# Reading the interface between a minibinder and TsaE

The starting design is a 64-residue minibinder with three helices, the first and third of which lie across an acidic, tyrosine-bearing patch of its target. That target is the tRNA threonylcarbamoyladenosine biosynthesis protein TsaE from Selenomonadaceae.

Target sequence: MFKIITNSPEQTSLLGEKIAKLIKDNLVICLEGDLGAGKTLFTQGFCQALNVKETVTSPTFNLMNVYEGDKRIYHFDLYRLENENDLYEIGFYEYTDVEDEIALIEWPDRFIDCMPDDYLHLKIERTSIDSQREITVILHGEKYKNLYEEMKKTCQF

Starting binder: MSEQQRRARMMQRIVKVTKEGFREGLPPEEVIARARAVARGVDLPPEDLRRVAARKLAGLQAKQ

The predicted pose of the binder on its target:
């Protein structure tokens, strides 16, 4: 794993933009972080870089949004899910079987064992400096290794 | 491996088998039969298997 430091909301959004521009075919990406950590800012920058025209908000109550941009994006928020049966109902396993799509998953914590074999996991945490965030990047599987290594080289601030 | 992880892995296999079956040109009933064979030992209702098949078929048809 490696760490990225952002020093402003604008850098957190730009991080999303930088990662999105590195995607070649598809991605499964998990965003872990407390309320107000910066997941929405990251996601907005990410989607903007992919030319998404829809309003980008966390689907906390409807569980999944679908955006159309340079690629189709399935945006999940798992915070309100109570059990595994809810994953079946929203088609989680179908929509995370990506080929030319992106699955962006907020609040993966209680369902981390339900993720596909290959994904990127970002943990966004506050530090003692109010405007600063520490983003831990964790690679799962081999599929996204090239993206992961490019992020390590290019996503420092 | 947790029981949650075991069920998730099974669902992932079901989805992949379903996708492969439709790409081979198999009819829905044969695709569902393959999915059921993979789901052996998992407590998954038959309507959930049909839902998976319907979603994958629709998704593959949309890409044509």

The binder's first helix runs from the target's Glu84 and Asp113, past Tyr93, to Asp97 and Glu99. Its third helix faces the target's Tyr88, Glu89 and Glu94. All structures and binding effects here are model predictions, and none is an experimental finding.

Every mutation is in the binder. Each variant is built on and compared with the running best, initially the starting design.

## 1. Ala62 to Glu

Ala62, late in helix 3, has no steady contact with the target. With Glu there, is predicted binding stronger or weaker?

Neither; it is about equal, and the starting design stays. Glu62 forms a salt bridge with target Arg72, while binder Lys56 leaves target Glu94. An exposed ion pair may add little because water already satisfies both charges.

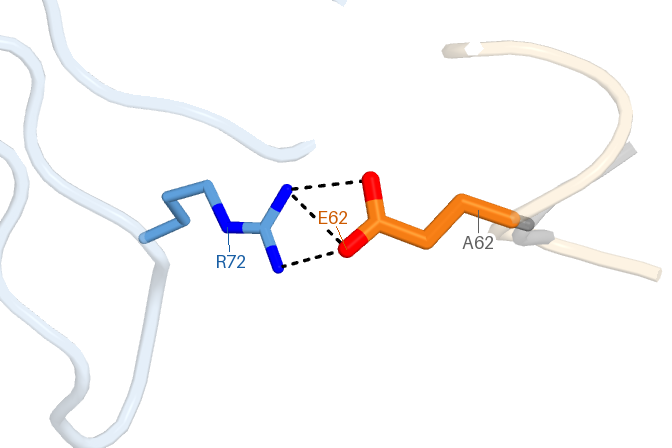
Ala62 to Glu beside target Arg72, with the old side chain gray, the new one orange and target residues blue. Only one of the repeated predictions is pictured each time, with dashes for its possible hydrogen bonds; a bond that most other predictions lack is treated as absent in the text.

## 2. Val52 to Lys

Val52, in helix 3, rests against target Glu94. Does the Lys variant retain less predicted affinity than the running best?

Yes, far less, so it is dropped. Lys52 finds no steady partner, the binder shifts, and its Arg51 loses a salt bridge to target Glu89. Even beside an acid, this position seems to need a compact, nonpolar fit more than a positive charge.

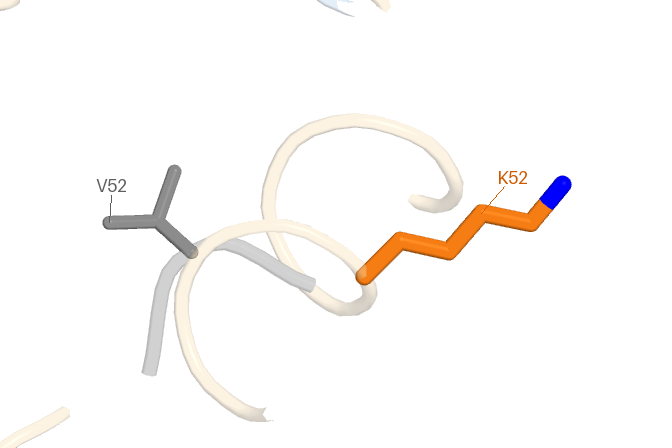
Val52 to Lys, with the old binder laid onto the new pose and no target residue close enough to draw.

## 3. Gln12 to Ala, Val52 to Ile

Gln12, in helix 1, hydrogen-bonds to the backbone of target Cys114 and Met115; Val52 meets target Glu94. With Ala and Ile swapped in, does the modelled binder hold on any differently?

Yes, it loses hold, and neither mutation is kept. Ile52 still meets Glu94, but Ala12 only grazes target Tyr93 and has no amide to offer the backbone. That loss is the likelier cause, though Ile's extra bulk may contribute.

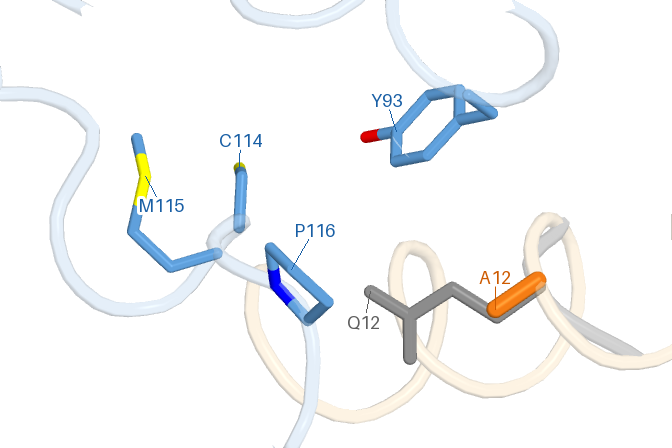
Gln12 to Ala near target Tyr93, Cys114, Met115 and Pro116.

## 4. Ala8 to Asp, Lys63 to Asn

Ala8, in helix 1, nestles against target Tyr93 and Cys114. Lys63, ending helix 3, pairs with target Glu99, Asp100 and Glu101. How do Asp and Asn alter the computed interaction?

It is greatly diminished, and the pair is discarded. The binder cannot be placed reliably, so its new contacts are unknown. Plausibly Asp puts a charge into a snug nonpolar site, while Asn gives up attraction to an acidic loop.

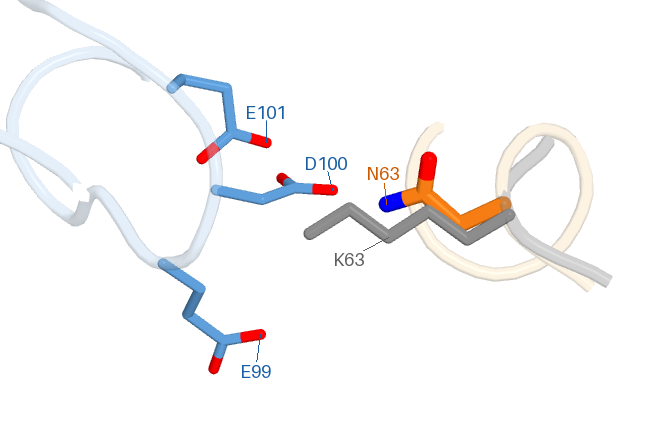
Lys63 to Asn near target Glu99, Asp100 and Glu101, with the variant laid onto the earlier pose.

## 5. Arg36 to Met, Val38 to Glu, Asp48 to Asn

Arg36 and Val38, in helix 2, make no lasting target contact; Asp48, in helix 3, brushes target Tyr88. Which word fits this variant's predicted binding, stronger or weaker?

Stronger, and it becomes the running best. Asn48 hydrogen-bonds to target Asn85 and settles against Tyr88, while Met36 and Glu38 stay out of contact. Removing a negative charge near an acidic surface may help, but the three mutations are not tested apart.

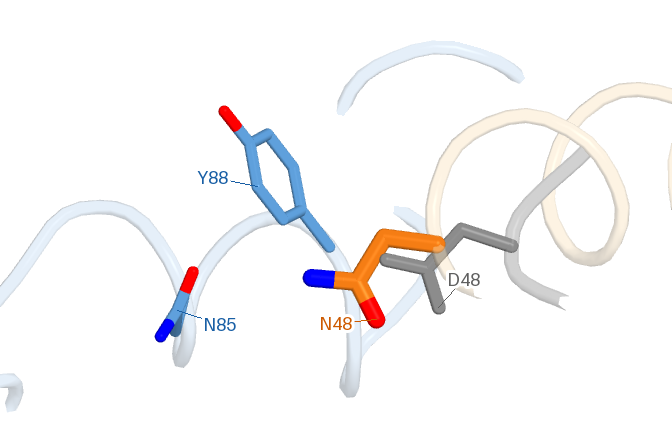
Asp48 to Asn beside target Asn85 and Tyr88.

## 6. Gln4 to Asn, Arg9 to Lys, Arg55 to Gln

In helix 1, Gln4 touches target Glu84, Asp113 and Cys114, while Arg9 binds target Asp117 and the Met115 backbone. Arg55, in helix 3, binds target Glu94 and the Tyr88 backbone. Is this variant expected to retain less affinity?

Yes, it retains less and is set aside. Asn4 reaches only Glu84, Lys9 keeps only the Asp117 salt bridge, and Gln55 merely leans on Glu94. All three side chains are shorter, so lost reach may be the shared cost.

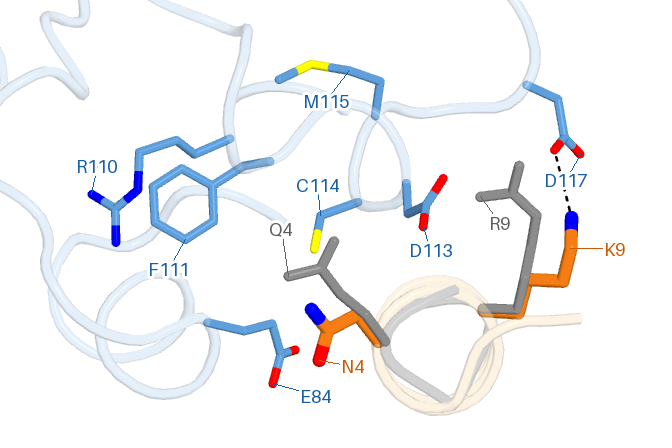
Gln4 to Asn and Arg9 to Lys near target Glu84, Asp113, Cys114, Met115 and Asp117.

## 7. Gln4 to Arg, Ala39 to Gly

Gln4 hydrogen-bonds to target Glu84 and touches Asp113 and Cys114; Ala39, in helix 2, has no steady target partner. With Arg and Gly in place, does the predicted hold change?

Yes, it improves, and both mutations join the running best. Arg4 forms a salt bridge with Asp113, hydrogen-bonds to the target's Arg110 backbone and lies along its Glu84, Phe111 and Cys114. A long, positive side chain seems to suit this acid-flanked site, though an indirect contribution from Gly39 remains possible.

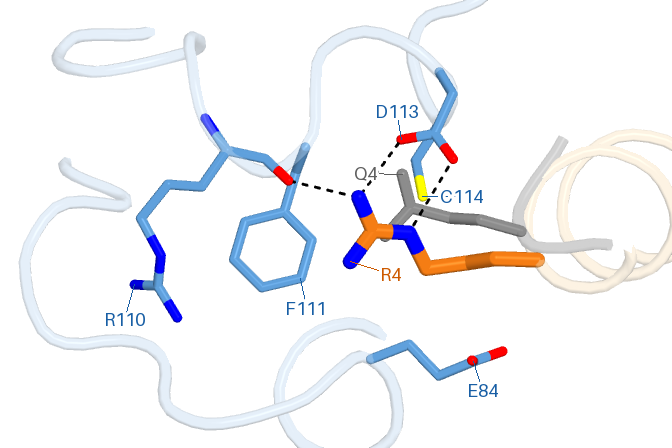
Gln4 to Arg among target Glu84, Arg110, Phe111, Asp113 and Cys114.

## 8. Gln12 to Glu, Lys19 to Glu

Gln12 touches target Tyr93 and bonds to the Cys114 and Met115 backbone. Further along helix 1, Lys19 pairs with target Asp97 and Glu99. What do these glutamates do to the modelled interaction?

They diminish it sharply and are not kept. No dependable binding position emerges. Charged Glu cannot donate hydrogen bonds as Gln does, and at position 19 it would face like charges; either could be responsible.

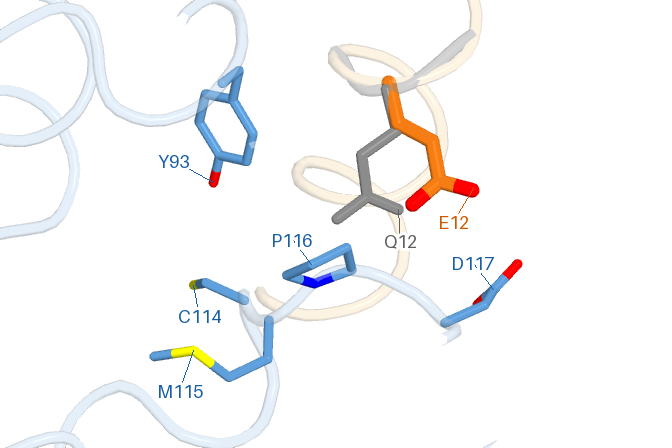
Gln12 to Glu near target Tyr93, Cys114 and Met115, with the variant laid onto the earlier pose.

## 9. Ala8 to Tyr, Arg51 to Gln

Ala8 sits against target Tyr93 and Cys114; Arg51, in helix 3, now only skims target Tyr88, Glu89 and Glu94. Is the variant predicted to bind more strongly or more weakly?

More weakly, so the running best stands. Tyr8 touches target Phe92, Tyr93 and Pro116 and hydrogen-bonds to Thr96, while Gln51 just brushes Tyr88. However, binder Met11 leaves target Tyr88 and binder Gln12 leaves target Tyr93. The ring may make room by displacing its neighbours.

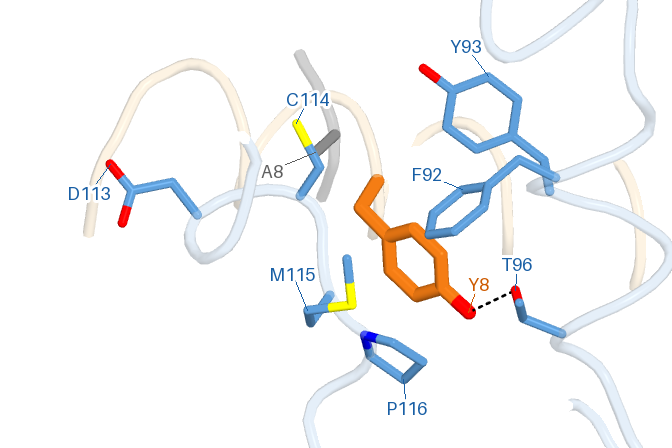
Ala8 to Tyr near target Phe92, Tyr93, Thr96 and Pro116.

## 10. Gln5 to Glu

Gln5, early in helix 1, lies against target Asp113. Does Glu there leave the binder with less computed affinity?

No, it retains about the same, and Gln stays. Glu5 keeps the contact despite the like charges, perhaps because its tip can turn toward water at this edge of the interface.

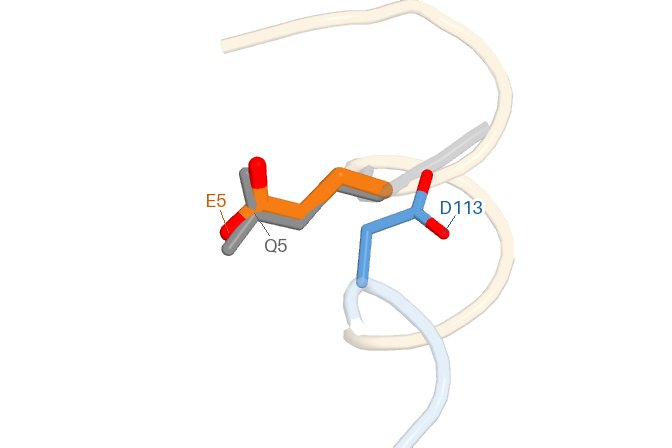
Gln5 to Glu beside target Asp113.

## 11. Arg4 to Lys, Met11 to Val

Arg4 binds target Asp113 and the Arg110 backbone; Met11, in helix 1, contacts target Tyr88 and Tyr93. With Lys and Val swapped in, is the binder expected to hold on differently?

Not really, and the running best is unchanged. Lys4 loses those polar links but lies against target Glu84, Asp113 and Cys114, and Val11 still touches both tyrosines. Preserving positive charge at 4 and nonpolar character at 11 may be enough.

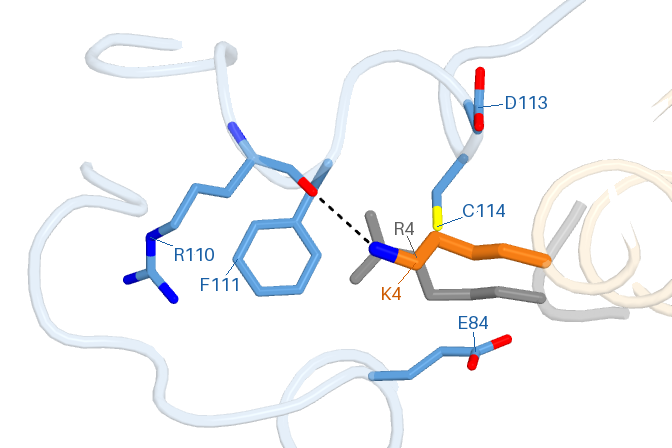
Arg4 to Lys among target Glu84, Arg110, Phe111, Asp113 and Cys114.

## 12. Ala8 to Met

Ala8 presents its methyl group to target Tyr93 and Cys114. How does Met alter the predicted interaction?

It is greatly diminished, so Ala stays. Met8 keeps those contacts and adds target Pro116, but binder Gln12 loses Tyr93 and its hydrogen bonds to the target backbone. This lone mutation suggests that bulk at position 8 spoils the close approach of helix 1, even when the side chain is nonpolar.

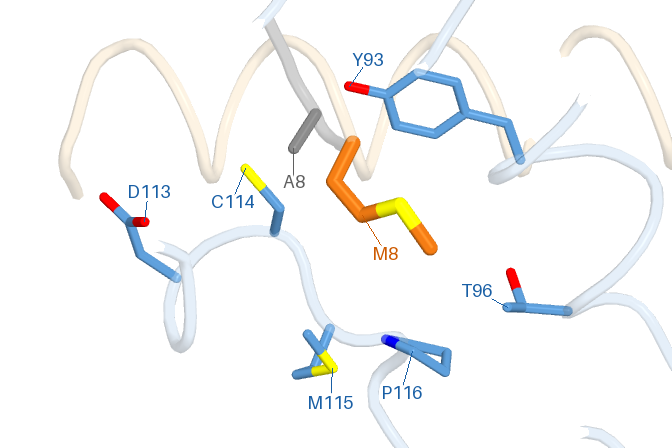
Ala8 to Met near target Tyr93, Cys114, Met115 and Pro116.

## 13. Arg7 to Tyr, Arg51 to Met, Arg55 to His

Arg7, in helix 1, pairs with target Glu84, and Arg51 lightly touches the target around Glu89. Arg55 binds target Glu94 and the Tyr88 and Glu89 backbone. Is this variant's modelled binding stronger or weaker?

Weaker, and it is dropped. Tyr7 hydrogen-bonds to target Asn85, Met51 meets Tyr88, and His55 hydrogen-bonds to Glu94. These contacts apparently cannot repay the removal of three positive charges facing an acidic surface.

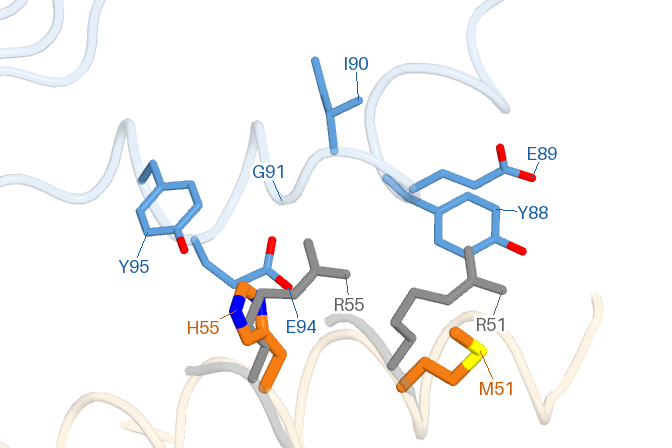
Arg55 to His and Arg51 to Met near target Tyr88, Glu89, Glu94 and Tyr95.

## 14. Arg7 to Tyr, Val15 to Trp, Arg55 to Ser

Arg7 pairs with target Glu84, Val15 in helix 1 touches target Tyr93 and Asp97, and Arg55 spans target Tyr88 to Tyr95. Does this variant retain less predicted affinity?

Yes, far less, and nothing carries forward. Tyr7 again bonds to target Asn85; Trp15 bonds to Asp97 but leaves Tyr93; Ser55 scarcely reaches Tyr88. Binder Leu44 and Asn48 also come away from Tyr88. Added bulk on one helix and lost bulk on the other may together unseat the binder.

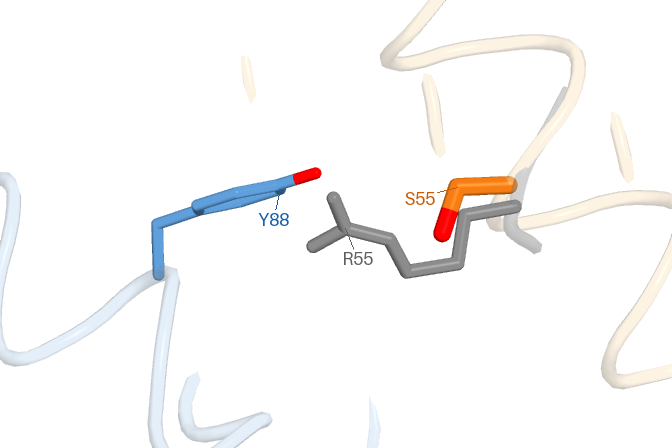
Arg55 to Ser near target Tyr88, with the old binder laid onto the new pose.

## 15. Ala8 to Gln, Arg23 to Gln, Arg51 to Lys

Ala8 meets target Tyr93 and Cys114, Arg23 late in helix 1 pairs with target Glu99, and Arg51 brushes target Glu89. Do these swaps change the computed hold?

Yes, the binder loses much of it, and the variant is discarded. Lys51 gains a salt bridge to Glu89, Gln23 loses contact, and Gln8 extends to target Met115. Binder Gln12 loses its backbone hydrogen bonds, as it does with Met8, so crowding at position 8 is again a likely contributor.

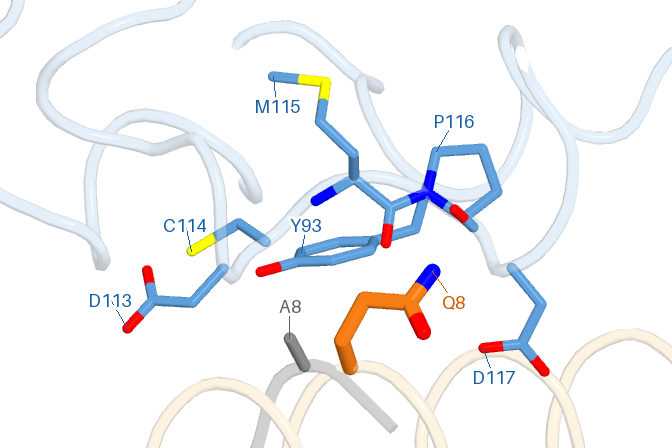
Ala8 to Gln near target Tyr93, Cys114, Met115 and Pro116.

## 16. Leu44 to Ile, Arg55 to Leu

Leu44, in the loop before helix 3, touches target Tyr88. Arg55 binds target Glu94 and the nearby backbone and lies against Gly91 and Tyr95. How do Ile and Leu affect the predicted interaction?

They leave it essentially unaltered and are not adopted. Ile44 makes no steady contact, and Leu55 only rests on Glu94. The contacts do not explain this tolerance, but Arg55's polar links appear dispensable here, so they may not account for earlier losses.

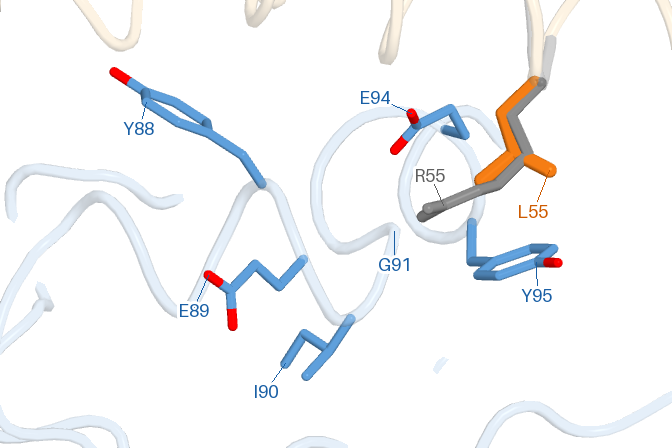
Arg55 to Leu near target Tyr88, Glu89, Gly91, Glu94 and Tyr95.

## 17. Pro45 to Ser

Pro45, also in the loop before helix 3, has no steady target contact. Should Ser make predicted binding stronger or weaker?

Stronger, and this variant becomes the running best. Ser45 stays out of contact too. Elsewhere, binder Lys16 gains a salt bridge to target Asp97, while binder Lys56 loses a hydrogen bond to that residue's backbone. The contacts offer no clear explanation; a freer loop might let the helices settle better.

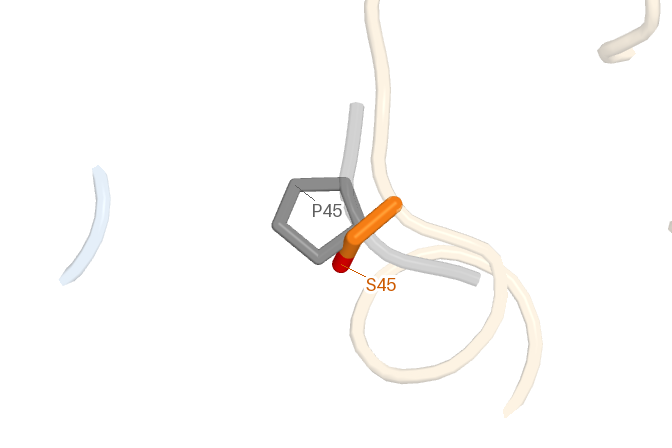
Pro45 to Ser, with no target residue close enough to draw.

## 18. Arg55 to Ser, Lys56 to Asn

Arg55 binds target Glu94 and the nearby backbone, and its neighbour Lys56 pairs with target Asp97. Is the variant expected to retain less affinity than the running best?

Yes, it retains less, and both mutations are dropped. Ser55 hydrogen-bonds to Glu94 and Asn56 touches it, but both salt bridges vanish, and binder Val52 loses its contact with Glu94. Giving up size and charge together probably loosens helix 3.

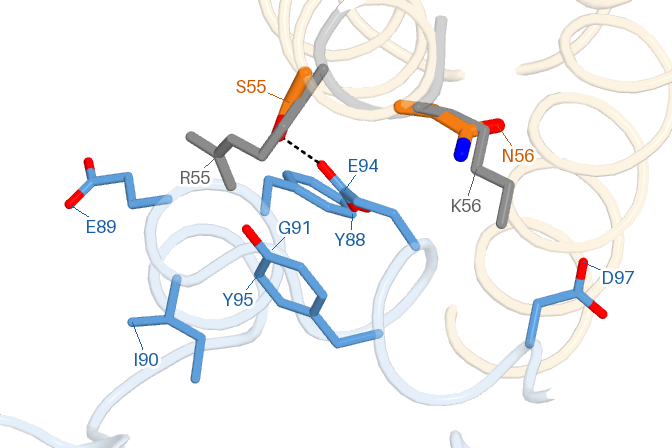
Arg55 to Ser and Lys56 to Asn near target Tyr88, Glu94, Tyr95 and Asp97.

## 19. Arg7 to Glu, Lys19 to Tyr, Val52 to Asp

Arg7 pairs with target Glu84, Lys19 pairs with target Asp97 and Glu99, and Val52 rests on target Glu94. With these swaps, does the modelled binder hold on any differently?

Yes, it loses hold badly, so the running best stands. The prediction settles on no trustworthy arrangement. Glu7 and Asp52 would both face acids, and Tyr19 cannot form salt bridges, so charge mismatch is a plausible cause.

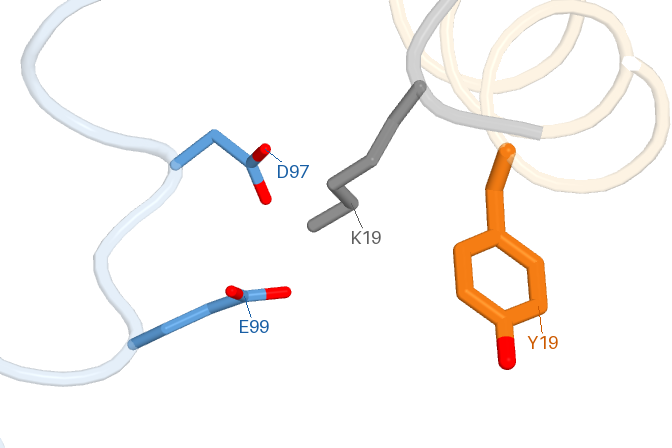
Lys19 to Tyr near target Asp97 and Glu99, with the variant laid onto the earlier pose.

## The best design and what TsaE wants

The overall best is variant 17, which carries Gln4 to Arg, Arg36 to Met, Val38 to Glu, Ala39 to Gly, Pro45 to Ser and Asp48 to Asn. It is predicted to bind far better than the starting design, and its interface is modelled with confidence.

Final binder: MSERQRRARMMQRIVKVTKEGFREGLPPEEVIARAMAEGRGVDLSPENLRRVAARKLAGLQAKQ

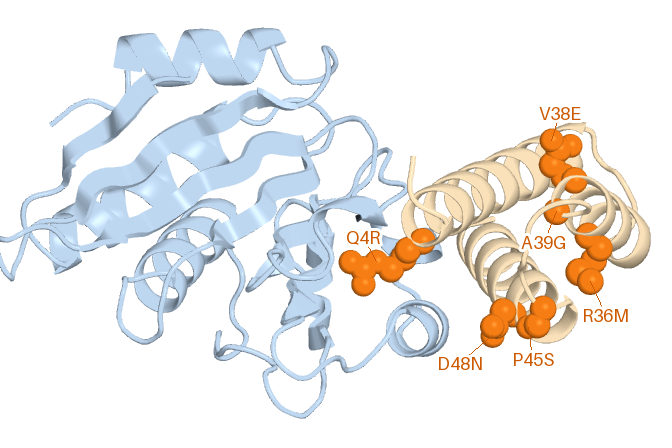
The final complex, with the target pale blue, the binder pale orange and the side chains that differ from the start as orange spheres.

The predictions favor a close-fitting centre. On the binder, that means small Ala8 against target Tyr93 and Cys114, Gln12 bonding to the target backbone, and compact Val52 against target Glu94. Nonpolar residues at binder positions 11 and 15 cover target Tyr93, and neutral Asn48 suits target Asn85 and Tyr88.

Around this centre, the predictions favor positive side chains: binder Arg4 or Lys4 near target Asp113, Arg7 facing target Glu84, and Lys19, Arg23, Lys56 and Lys63 along the target's acidic stretch from Asp97 to Glu101. Most of this evidence comes from combined mutations. Binder position 55 accepts Arg or Leu, position 5 tolerates Glu, and the loop prefers Ser to Pro at 45.

The changes to avoid, on these predictions, are enlarging position 8, removing the amide at 12, charging position 52, and stripping several positive charges or reversing them opposite the target's acids.